Mutating a nanobody against an acyl carrier protein

The target is an acyl carrier protein from Bacteroidota: MERDELLEMAREEIFDKMHEFNYINNIEVIDDVREDSNLSSDLAMDIFDLLEVLMGIEEKMDIRIPDDVFGDKSVDELTVGIFVDMLYDWFKSK

The starting nanobody, numbered sequentially along its chain, is: EVQLVESGGGLVQPGGSLRLSCAASGRTFSDYKMGWFRQAPGKGRELVASISSNGGSTYYPDSVEGRFTISRDNAKRMVYLQMNSLRAEDTAVYYCAAYRAGGGIGSGFYWGQGTQVTVSS

Modelled complex:
Amino acid sequence: MERDELLEMAREEIFDKMHEFNYINNIEVIDDVREDSNLSSDLAMDIFDLLEVLMGIEEKMDIRIPDDVFGDKSVDELTVGIFVDMLYDWFKSK
Amino acid sequence: EVQLVESGGGLVQPGGSLRLSCAASGRTFSDYKMGWFRQAPGKGRELVASISSNGGSTYYPDSVEGRFTISRDNAKRMVYLQMNSLRAEDTAVYYCAAYRAGGGIGSGFYWGQGTQVTVSS
């Protein structure tokens, strides 16, 4: 799995989840989910939204992602890029 | 630091109702956002309801909107899920989850052991 492939998968999962919540997000197209988008302040995700995105990635890749991949970071400390970097680093360490 | 115990699962006919309970132990229950997740056989977990720490905001996905209601009683350290108009596709193990505001993702999140709900005619 290359980083670009993981990034695109993550952007798709975020778009699919947050587009459904269009009542508070202005996310109309996948390009609105940018690598520099903050998961909390830009995308209005909370921890349970993040868990659903992770569960979608787990399903697509047929894997189990440990909850501790993100350590002590909170959702408001993650951009899409940081989220993908931390997941990618975990995949590389396997 | 927090232990969660679910109860109230069981066998119910389609169209029926169940009320799940989640008892929390540990300090500062009022600091936790709470949720209910479910996992059907051979599927991943999915969120079915969440509630803010003070009870002021709730969320439901479309699959349960209008049928399920989450509530909490911070004085009793309880979270509830009222499930109405149950369908066969609601059959799953239901898990209570807690997330401590200000905690890290890996260290602020707790799961219960789950309670089985079976909707069968």

All the structures and binding outcomes described here come from computation, and none has been measured.

1. The first mutant combines Lys33→Pro in the binder's CDR1 with Tyr99→Leu and Phe109→Val in CDR3. Lys33 forms a salt bridge with target Asp46 and rests on Phe48, Tyr99 touches target Ile47, and Phe109 covers target Ile47, Phe48 and Leu51. Computed binding goes down, and the starting design remains the parent sequence. No reliable pose emerges, so there are no new contacts to read. Proline may strain the backbone, and the smaller side chains may leave gaps, but these effects cannot be separated.

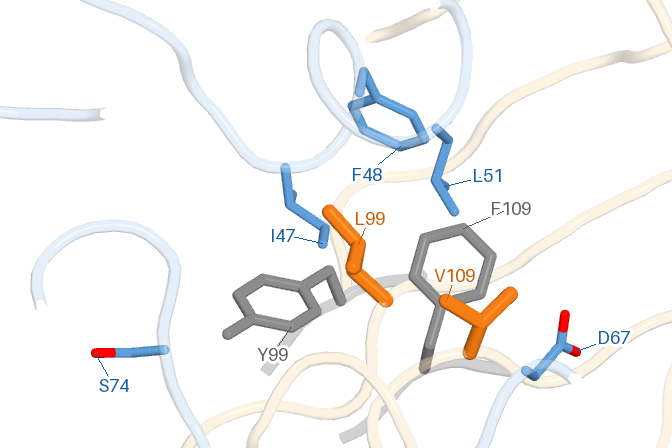
Binder Phe109→Val and Tyr99→Leu near target Ile47, Phe48 and Leu51, with old side chains in gray, new ones in orange and target residues in blue. Each close-up shows one of several predicted models, with close polar atoms joined by dashes; the text follows the consensus of the predictions, so the two can differ.

2. Tyr99→Leu now comes alone, replacing the ring that lies against target Ile47. Computed binding is essentially unchanged, and the mutation is not kept. The leucine reaches target Asp46, Ile47 and Phe48, and binder Ala97 also meets Phe48. An aliphatic side chain can apparently stand in for the ring, which suggests that the first mutant's loss involves its other mutations.

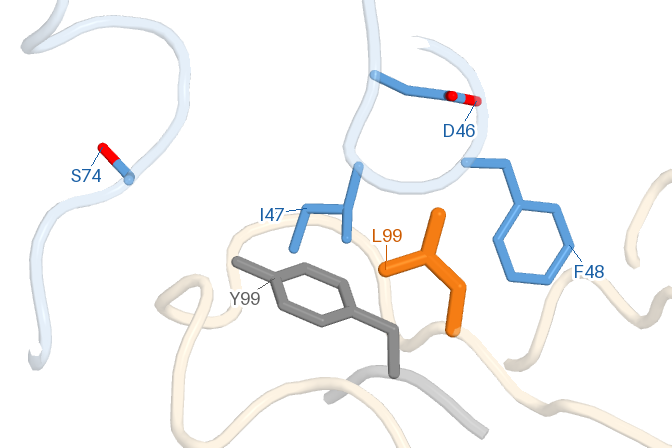
Binder Tyr99→Leu beside target Asp46, Ile47 and Phe48.

3. Ser107→Asn alters a CDR3 residue that hydrogen-bonds to target Asp72. Computed binding holds level, so the parent sequence keeps its serine. The asparagine still touches Asp72 but makes no hydrogen bond to it. That bond is probably worth little, as is common where water can satisfy both partners.

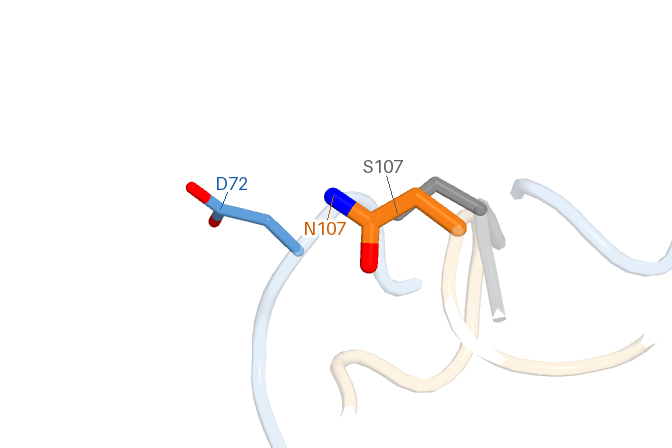
Binder Ser107→Asn next to target Asp72.

4. Gly104→Asn adds a side chain where CDR3 only grazes the target loop of Gly71, Asp72 and Lys73. There is no real change in computed binding, and the glycine stays. Asn104 lies against target Asp72 and hydrogen-bonds to its backbone, while binder Ser107 loses its bond to the same residue. The mutant may simply trade one modest polar contact for another.

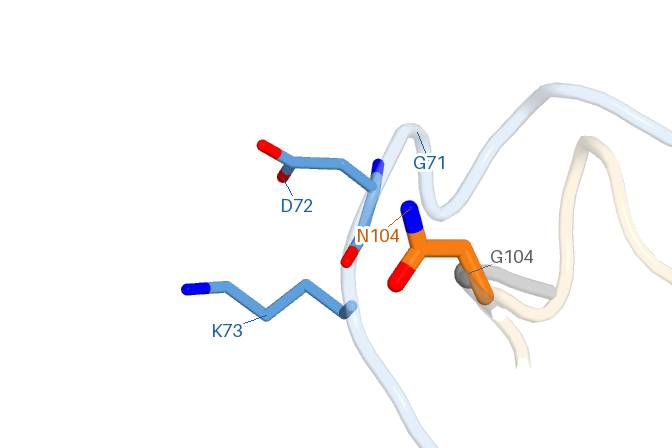
Binder Gly104→Asn with target Gly71, Asp72 and Lys73.

5. In CDR2, Tyr59→Leu replaces a ring that sits against target Phe21. Computed binding goes up, and this mutant becomes the parent sequence. Leucine keeps the Phe21 contact. Elsewhere, binder Phe37 gains target Leu51 and binder Ile105 gains target Leu78, while binder Ser107 releases target Asp72. The smaller side chain perhaps lets the nanobody settle more closely onto the hydrophobic surface, since its own partner does not change.

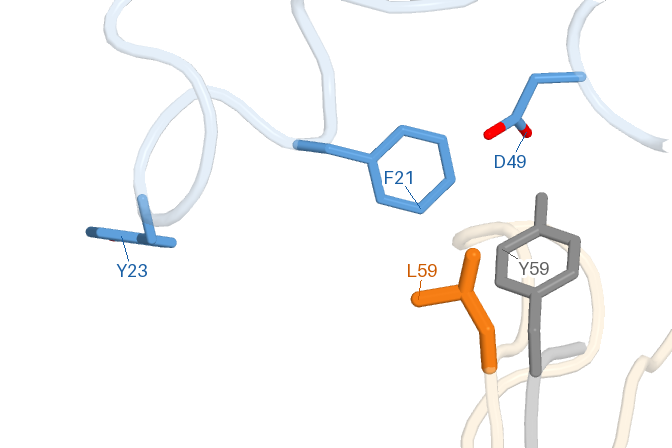
Binder Tyr59→Leu among target Phe21, Tyr23 and Asp49.

6. Gly104→Leu puts a hydrophobic side chain on the residue that skims target Gly71, Asp72 and Lys73. Computed binding drops, and the mutation is discarded. The leucine presses on target Asp72, and the backbone hydrogen bond between binder Gly106 and target Gly71 disappears. Since asparagine is tolerated here, the likely trouble is a bulky nonpolar group beside a carboxylate, more than any strict need for glycine.

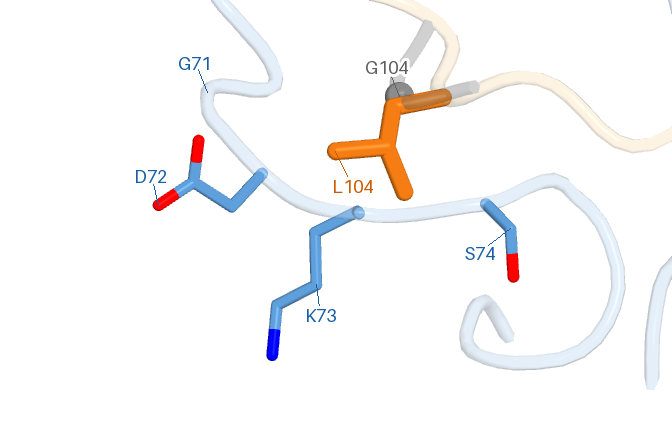
Binder Gly104→Leu alongside the target stretch from Gly71 to Ser74.

7. This mutant carries Lys33→Leu, Met34→Val and Tyr99→Phe. In the parent sequence, Lys33 pairs with target Asp46 and touches Phe48, Met34 hardly reaches that ring, and Tyr99 contacts target Ile47 and Phe48. Computed binding rises sharply, and all three mutations are carried forward. Leu33 gives up the salt bridge but stays on Phe48, Val34 remains peripheral, and Phe99 keeps the tyrosine's partners. Binder Ser50 now hydrogen-bonds to target Asp46, and the backbone of binder Tyr60 to target Tyr23, although binder Ile105 leaves target Leu78. A more hydrophobic surround for Phe48, with Asp46 still given a polar partner, could explain the gain, but no single mutation can claim it.

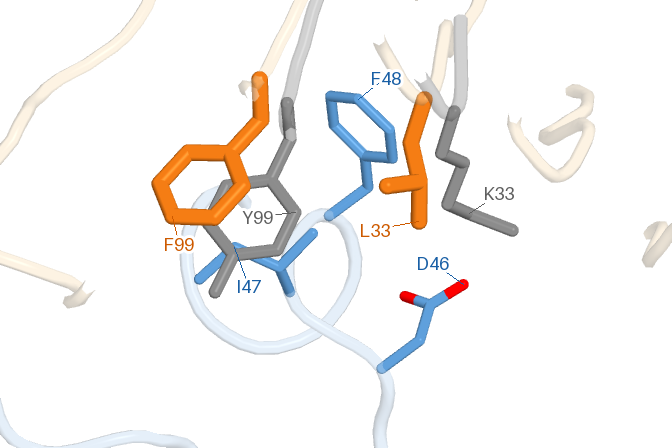
Binder Lys33→Leu and Tyr99→Phe around target Asp46, Ile47 and Phe48.

8. Gly35→Ala in CDR1 comes with Ser50→Lys in CDR2. The glycine only brushes target Phe48, and the serine hydrogen-bonds to target Asp46. Computed binding goes up, and both mutations join the parent sequence. The alanine methyl meets Phe48, while Lys50 lies along that ring and forms salt bridges with target Asp46 and Asp49. Binder Leu47 also picks up target Phe21, and binder Glu46 no longer sits close to the like charge of target Glu52. Lysine seems well suited, offering a hydrocarbon stem to the ring and a positive tip to the acids, though its share cannot be separated from the alanine's.

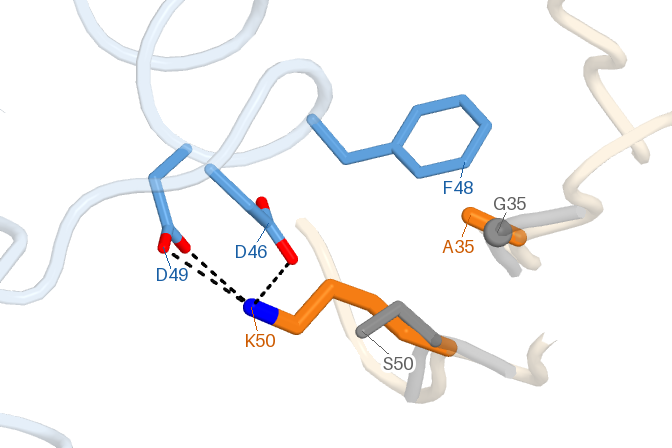
Binder Ser50→Lys and Gly35→Ala with target Asp46, Phe48 and Asp49.

9. Ile105→Leu, Gly108→Ala and Phe109→Ile all fall in CDR3. Ile105 nestles among target Ile47, Leu50, Phe70, Lys73, Ser74 and Val75, with a backbone hydrogen bond to Lys73. Gly108 grazes target Asp67, and Phe109 spans target Ile47, Phe48 and Leu51. Computed binding falls steeply, and the parent sequence stands. Leu105 shifts toward target Leu51 and Asp67, losing Lys73 through Val75 and the backbone bond. Ala108 touches target Ile47, and Ile109 retains only Leu51. The loop appears to be seated differently, so preserving hydrophobicity without preserving shape is probably not enough.

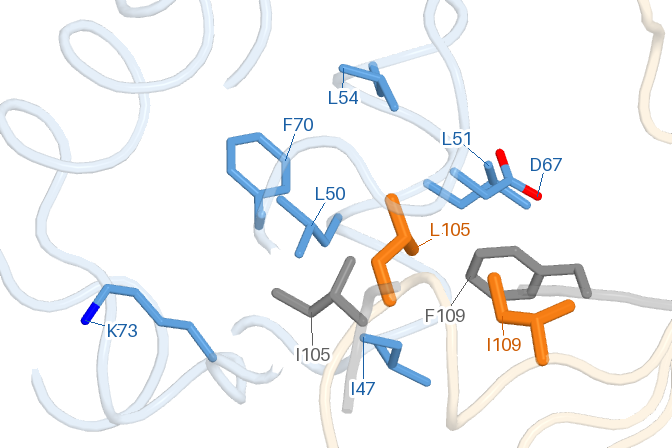
Binder Ile105→Leu and Phe109→Ile among target Ile47, Leu50, Leu51, Asp67, Phe70 and Lys73.

10. Phe99→Ser exchanges the ring on target Ile47 and Phe48 for a small polar group. Computed binding goes down, so phenylalanine is retained. Serine scarcely reaches either residue. Binder Leu59 gains target Phe21, but the framework contacts of binder Phe37, Gly44 and Leu47 with target Glu52, Glu59 and Phe21, respectively, are lost, and binder Asp62 approaches the like-charged target Glu20. Given that leucine can replace tyrosine here, position 99 seems to need hydrophobic bulk more than aromaticity.

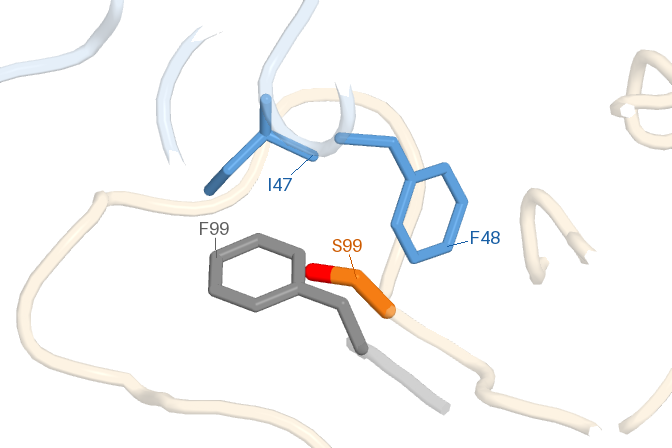
Binder Phe99→Ser facing target Ile47 and Phe48.

11. Ile105→Val and Phe109→Leu shorten two side chains, the first lodged between target Ile47, Leu50, Phe70 and Val75, the second lying across target Ile47, Phe48 and Leu51. The result is lower computed binding, and neither is kept. Val105 holds the backbone bond to target Lys73 but no longer packs against Lys73 or Val75. Leu109 touches target Leu51 and Asp67, leaving Ile47 and Phe48. The same framework contacts vanish as in mutant 10. Thinner packing at either position could be responsible.

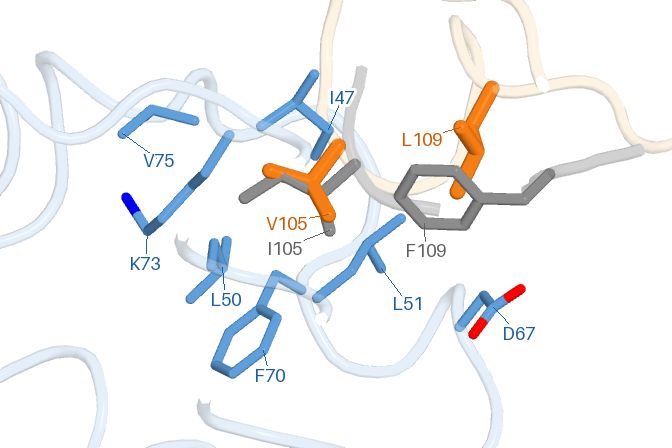
Binder Ile105→Val and Phe109→Leu with target Ile47, Leu50, Leu51, Phe70 and Val75.

12. Lys50→Ser, Phe99→Pro and Ile105→Val come together. Lys50 bridges target Asp46 and Asp49, Phe99 leans on target Ile47 and Phe48, and Ile105 fills the hollow by target Phe70 and Val75. Computed binding goes down a long way, and the mutant is dropped. Its pose is too uncertain to assign contacts. Removing the positive charge and trimming two hydrophobic side chains plausibly adds up, and proline may also distort the base of CDR3.

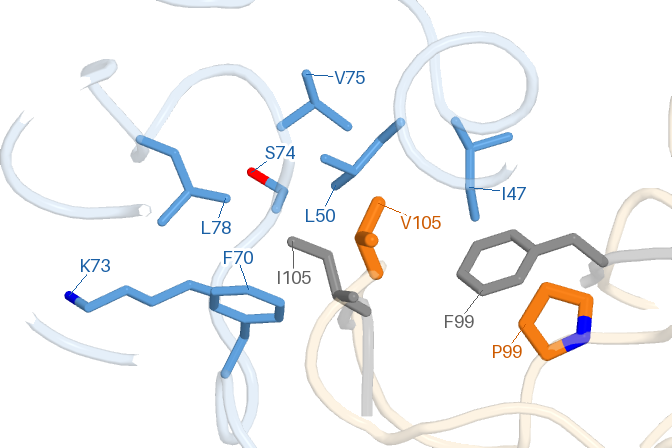
Binder Ile105→Val and Phe99→Pro near target Ile47, Leu50, Phe70 and Val75.

13. Phe109→Leu by itself removes the ring that spans target Ile47, Phe48 and Leu51. Computed binding decreases, leaving the parent sequence as it is. Leucine again touches only target Leu51 and Asp67, and the framework losses of mutants 10 and 11 recur. New hydrogen bonds from binder Ser107 to target Asp72 and from binder Trp111 to target Asp67 do not make up the difference. This mutation is costly on its own, probably because it takes the ring's reach to cover Ile47 and Phe48.

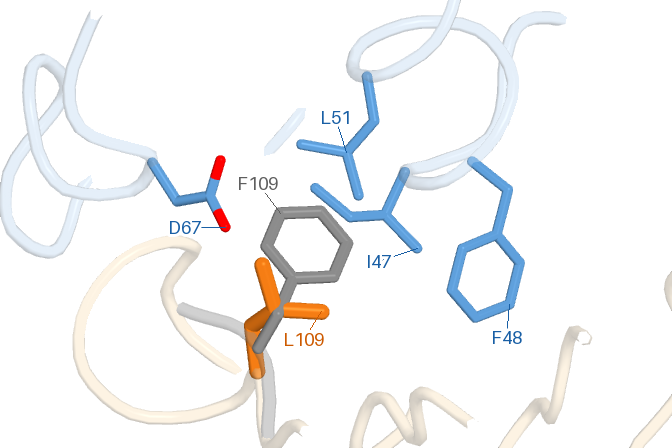
Binder Phe109→Leu with target Ile47, Phe48, Leu51 and Asp67, the old binder superimposed on the new pose.

14. Gly104→Leu returns in the present parent sequence, where the glycine still skims target Gly71, Asp72 and Lys73. Computed binding goes down, and glycine is kept. Leucine once more lies on target Asp72. This time binder Gly106 keeps its backbone bond, but binder Leu47 and Pro61 lose target Phe21 as binder Leu59 gains it, and binder Phe37 leaves target Glu52. The feature shared with mutant 6 is leucine against the acid, making that the likelier cause.

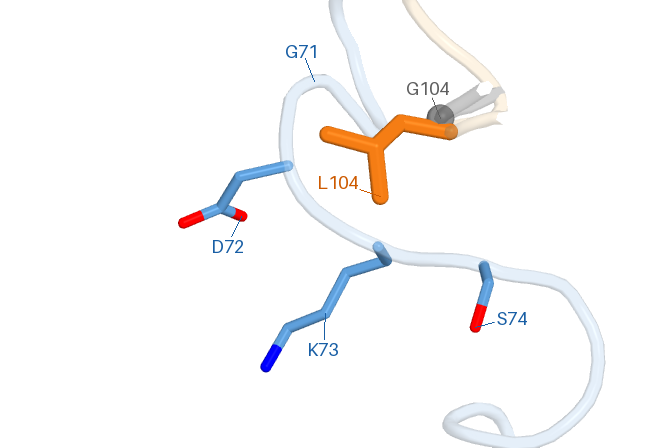
Binder Gly104→Leu beside target Gly71, Asp72, Lys73 and Ser74.

15. Ile105→Val is paired with Ser107→Thr. The isoleucine reaches from target Ile47 and Leu50 across to Lys73 and Val75, whereas the serine only brushes target Gly71. Computed binding declines, and both mutations are set aside. Valine again keeps the backbone bond while losing its packing on Lys73 and Val75, and threonine stays as marginal as serine. With no contacts changing elsewhere, the missing methyl group at 105 is the natural suspect, although valine is not tested alone.

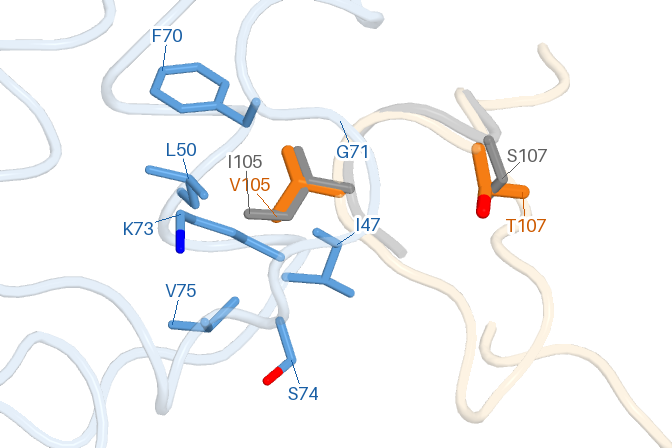
Binder Ile105→Val and Ser107→Thr near target Ile47, Phe70, Gly71, Lys73 and Val75.

16. Ser107→Tyr and Gly108→Tyr place rings on two residues that make only glancing contact with target Gly71 and Asp67, respectively. There is a large fall in computed binding, and the parent sequence is unchanged. The complex has no dependable pose, so contacts offer no explanation. Adjacent tyrosines may crowd the target, or the loop may need the backbone freedom of Gly108.

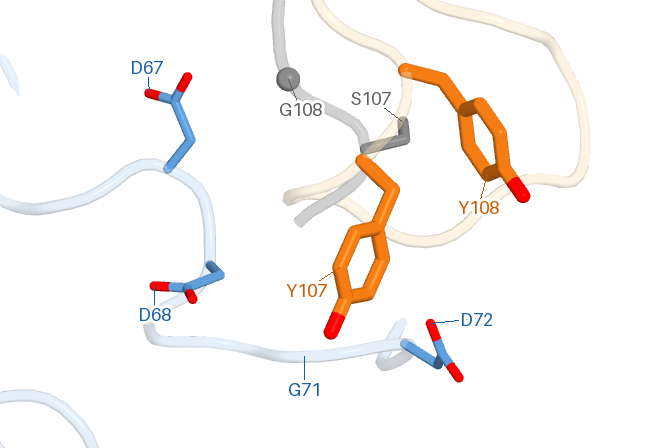
Binder Ser107→Tyr and Gly108→Tyr by target Asp67, Asp68, Gly71 and Asp72.

17. Leu33→Phe enlarges a CDR1 side chain that rests on target Phe48. Computed binding goes down, and leucine stays. The new ring still touches Phe48, and the only contact lost is between binder Leu47 and target Phe21. The contacts explain little here, though the extra bulk might nudge the nanobody out of its seat.

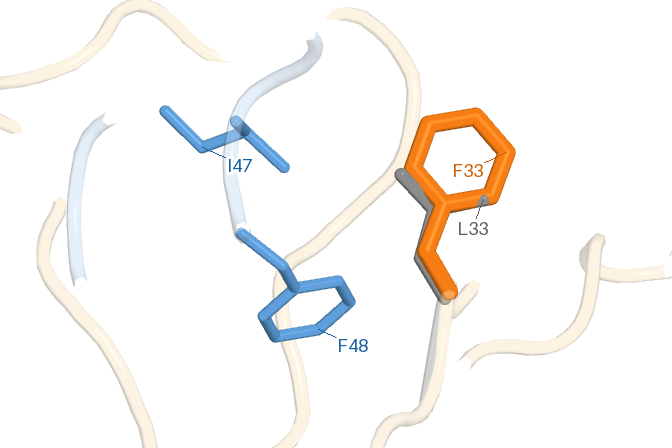
Binder Leu33→Phe next to target Ile47 and Phe48.

The best design overall is mutant 8, with predicted binding far above that of the start. It carries Lys33→Leu, Met34→Val, Gly35→Ala, Ser50→Lys, Tyr59→Leu and Tyr99→Phe, and its sequence is: EVQLVESGGGLVQPGGSLRLSCAASGRTFSDYLVAWFRQAPGKGRELVAKISSNGGSTLYPDSVEGRFTISRDNAKRMVYLQMNSLRAEDTAVYYCAAFRAGGGIGSGFYWGQGTQVTVSS

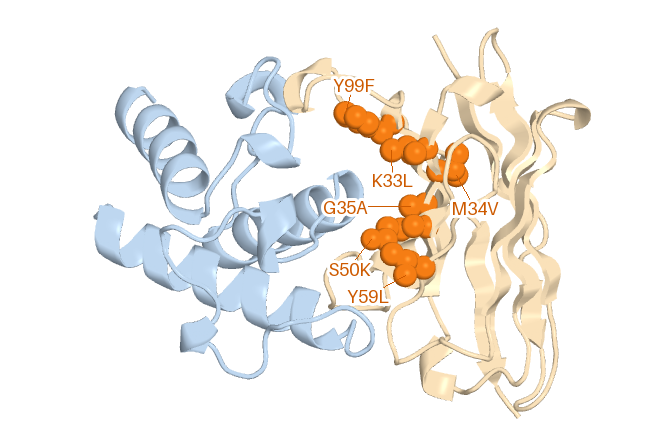
The whole final complex, with the target in pale blue, the binder in pale orange and the side chains that differ from the start as orange spheres.

The predictions favor a binder that encloses the target's hydrophobic patch of Ile47, Phe48 and Leu51 and answers the acids beside it. Around Phe48, the favored binder has leucine at 33, alanine at 35, a sizeable hydrophobic residue at 99 and phenylalanine at 109, with lysine at 50 reaching target Asp46 and Asp49. The support for Ala35 and Lys50 applies to them as a pair. Framework Phe37, Leu47 and Trp111 extend this surface, and leucine is preferred to tyrosine at binder position 59, where it ends up against target Tyr23 and Ile24. In CDR3, Ile105 fills the hollow by target Leu50, Phe70 and Val75, while backbone hydrogen bonds fasten the loop to target Gly71 and Lys73.

The predictions disfavor serine at binder position 99, a smaller side chain at 109, phenylalanine at 33, leucine at 104 and paired tyrosines at 107 and 108. Every combination that replaces Ile105 also lowers computed binding. Rearranging hydrogen bonds to target Asp72 brings no predicted gain, so the priority is closely fitted hydrophobic packing, with positive charge placed where it can reach target Asp46 and Asp49.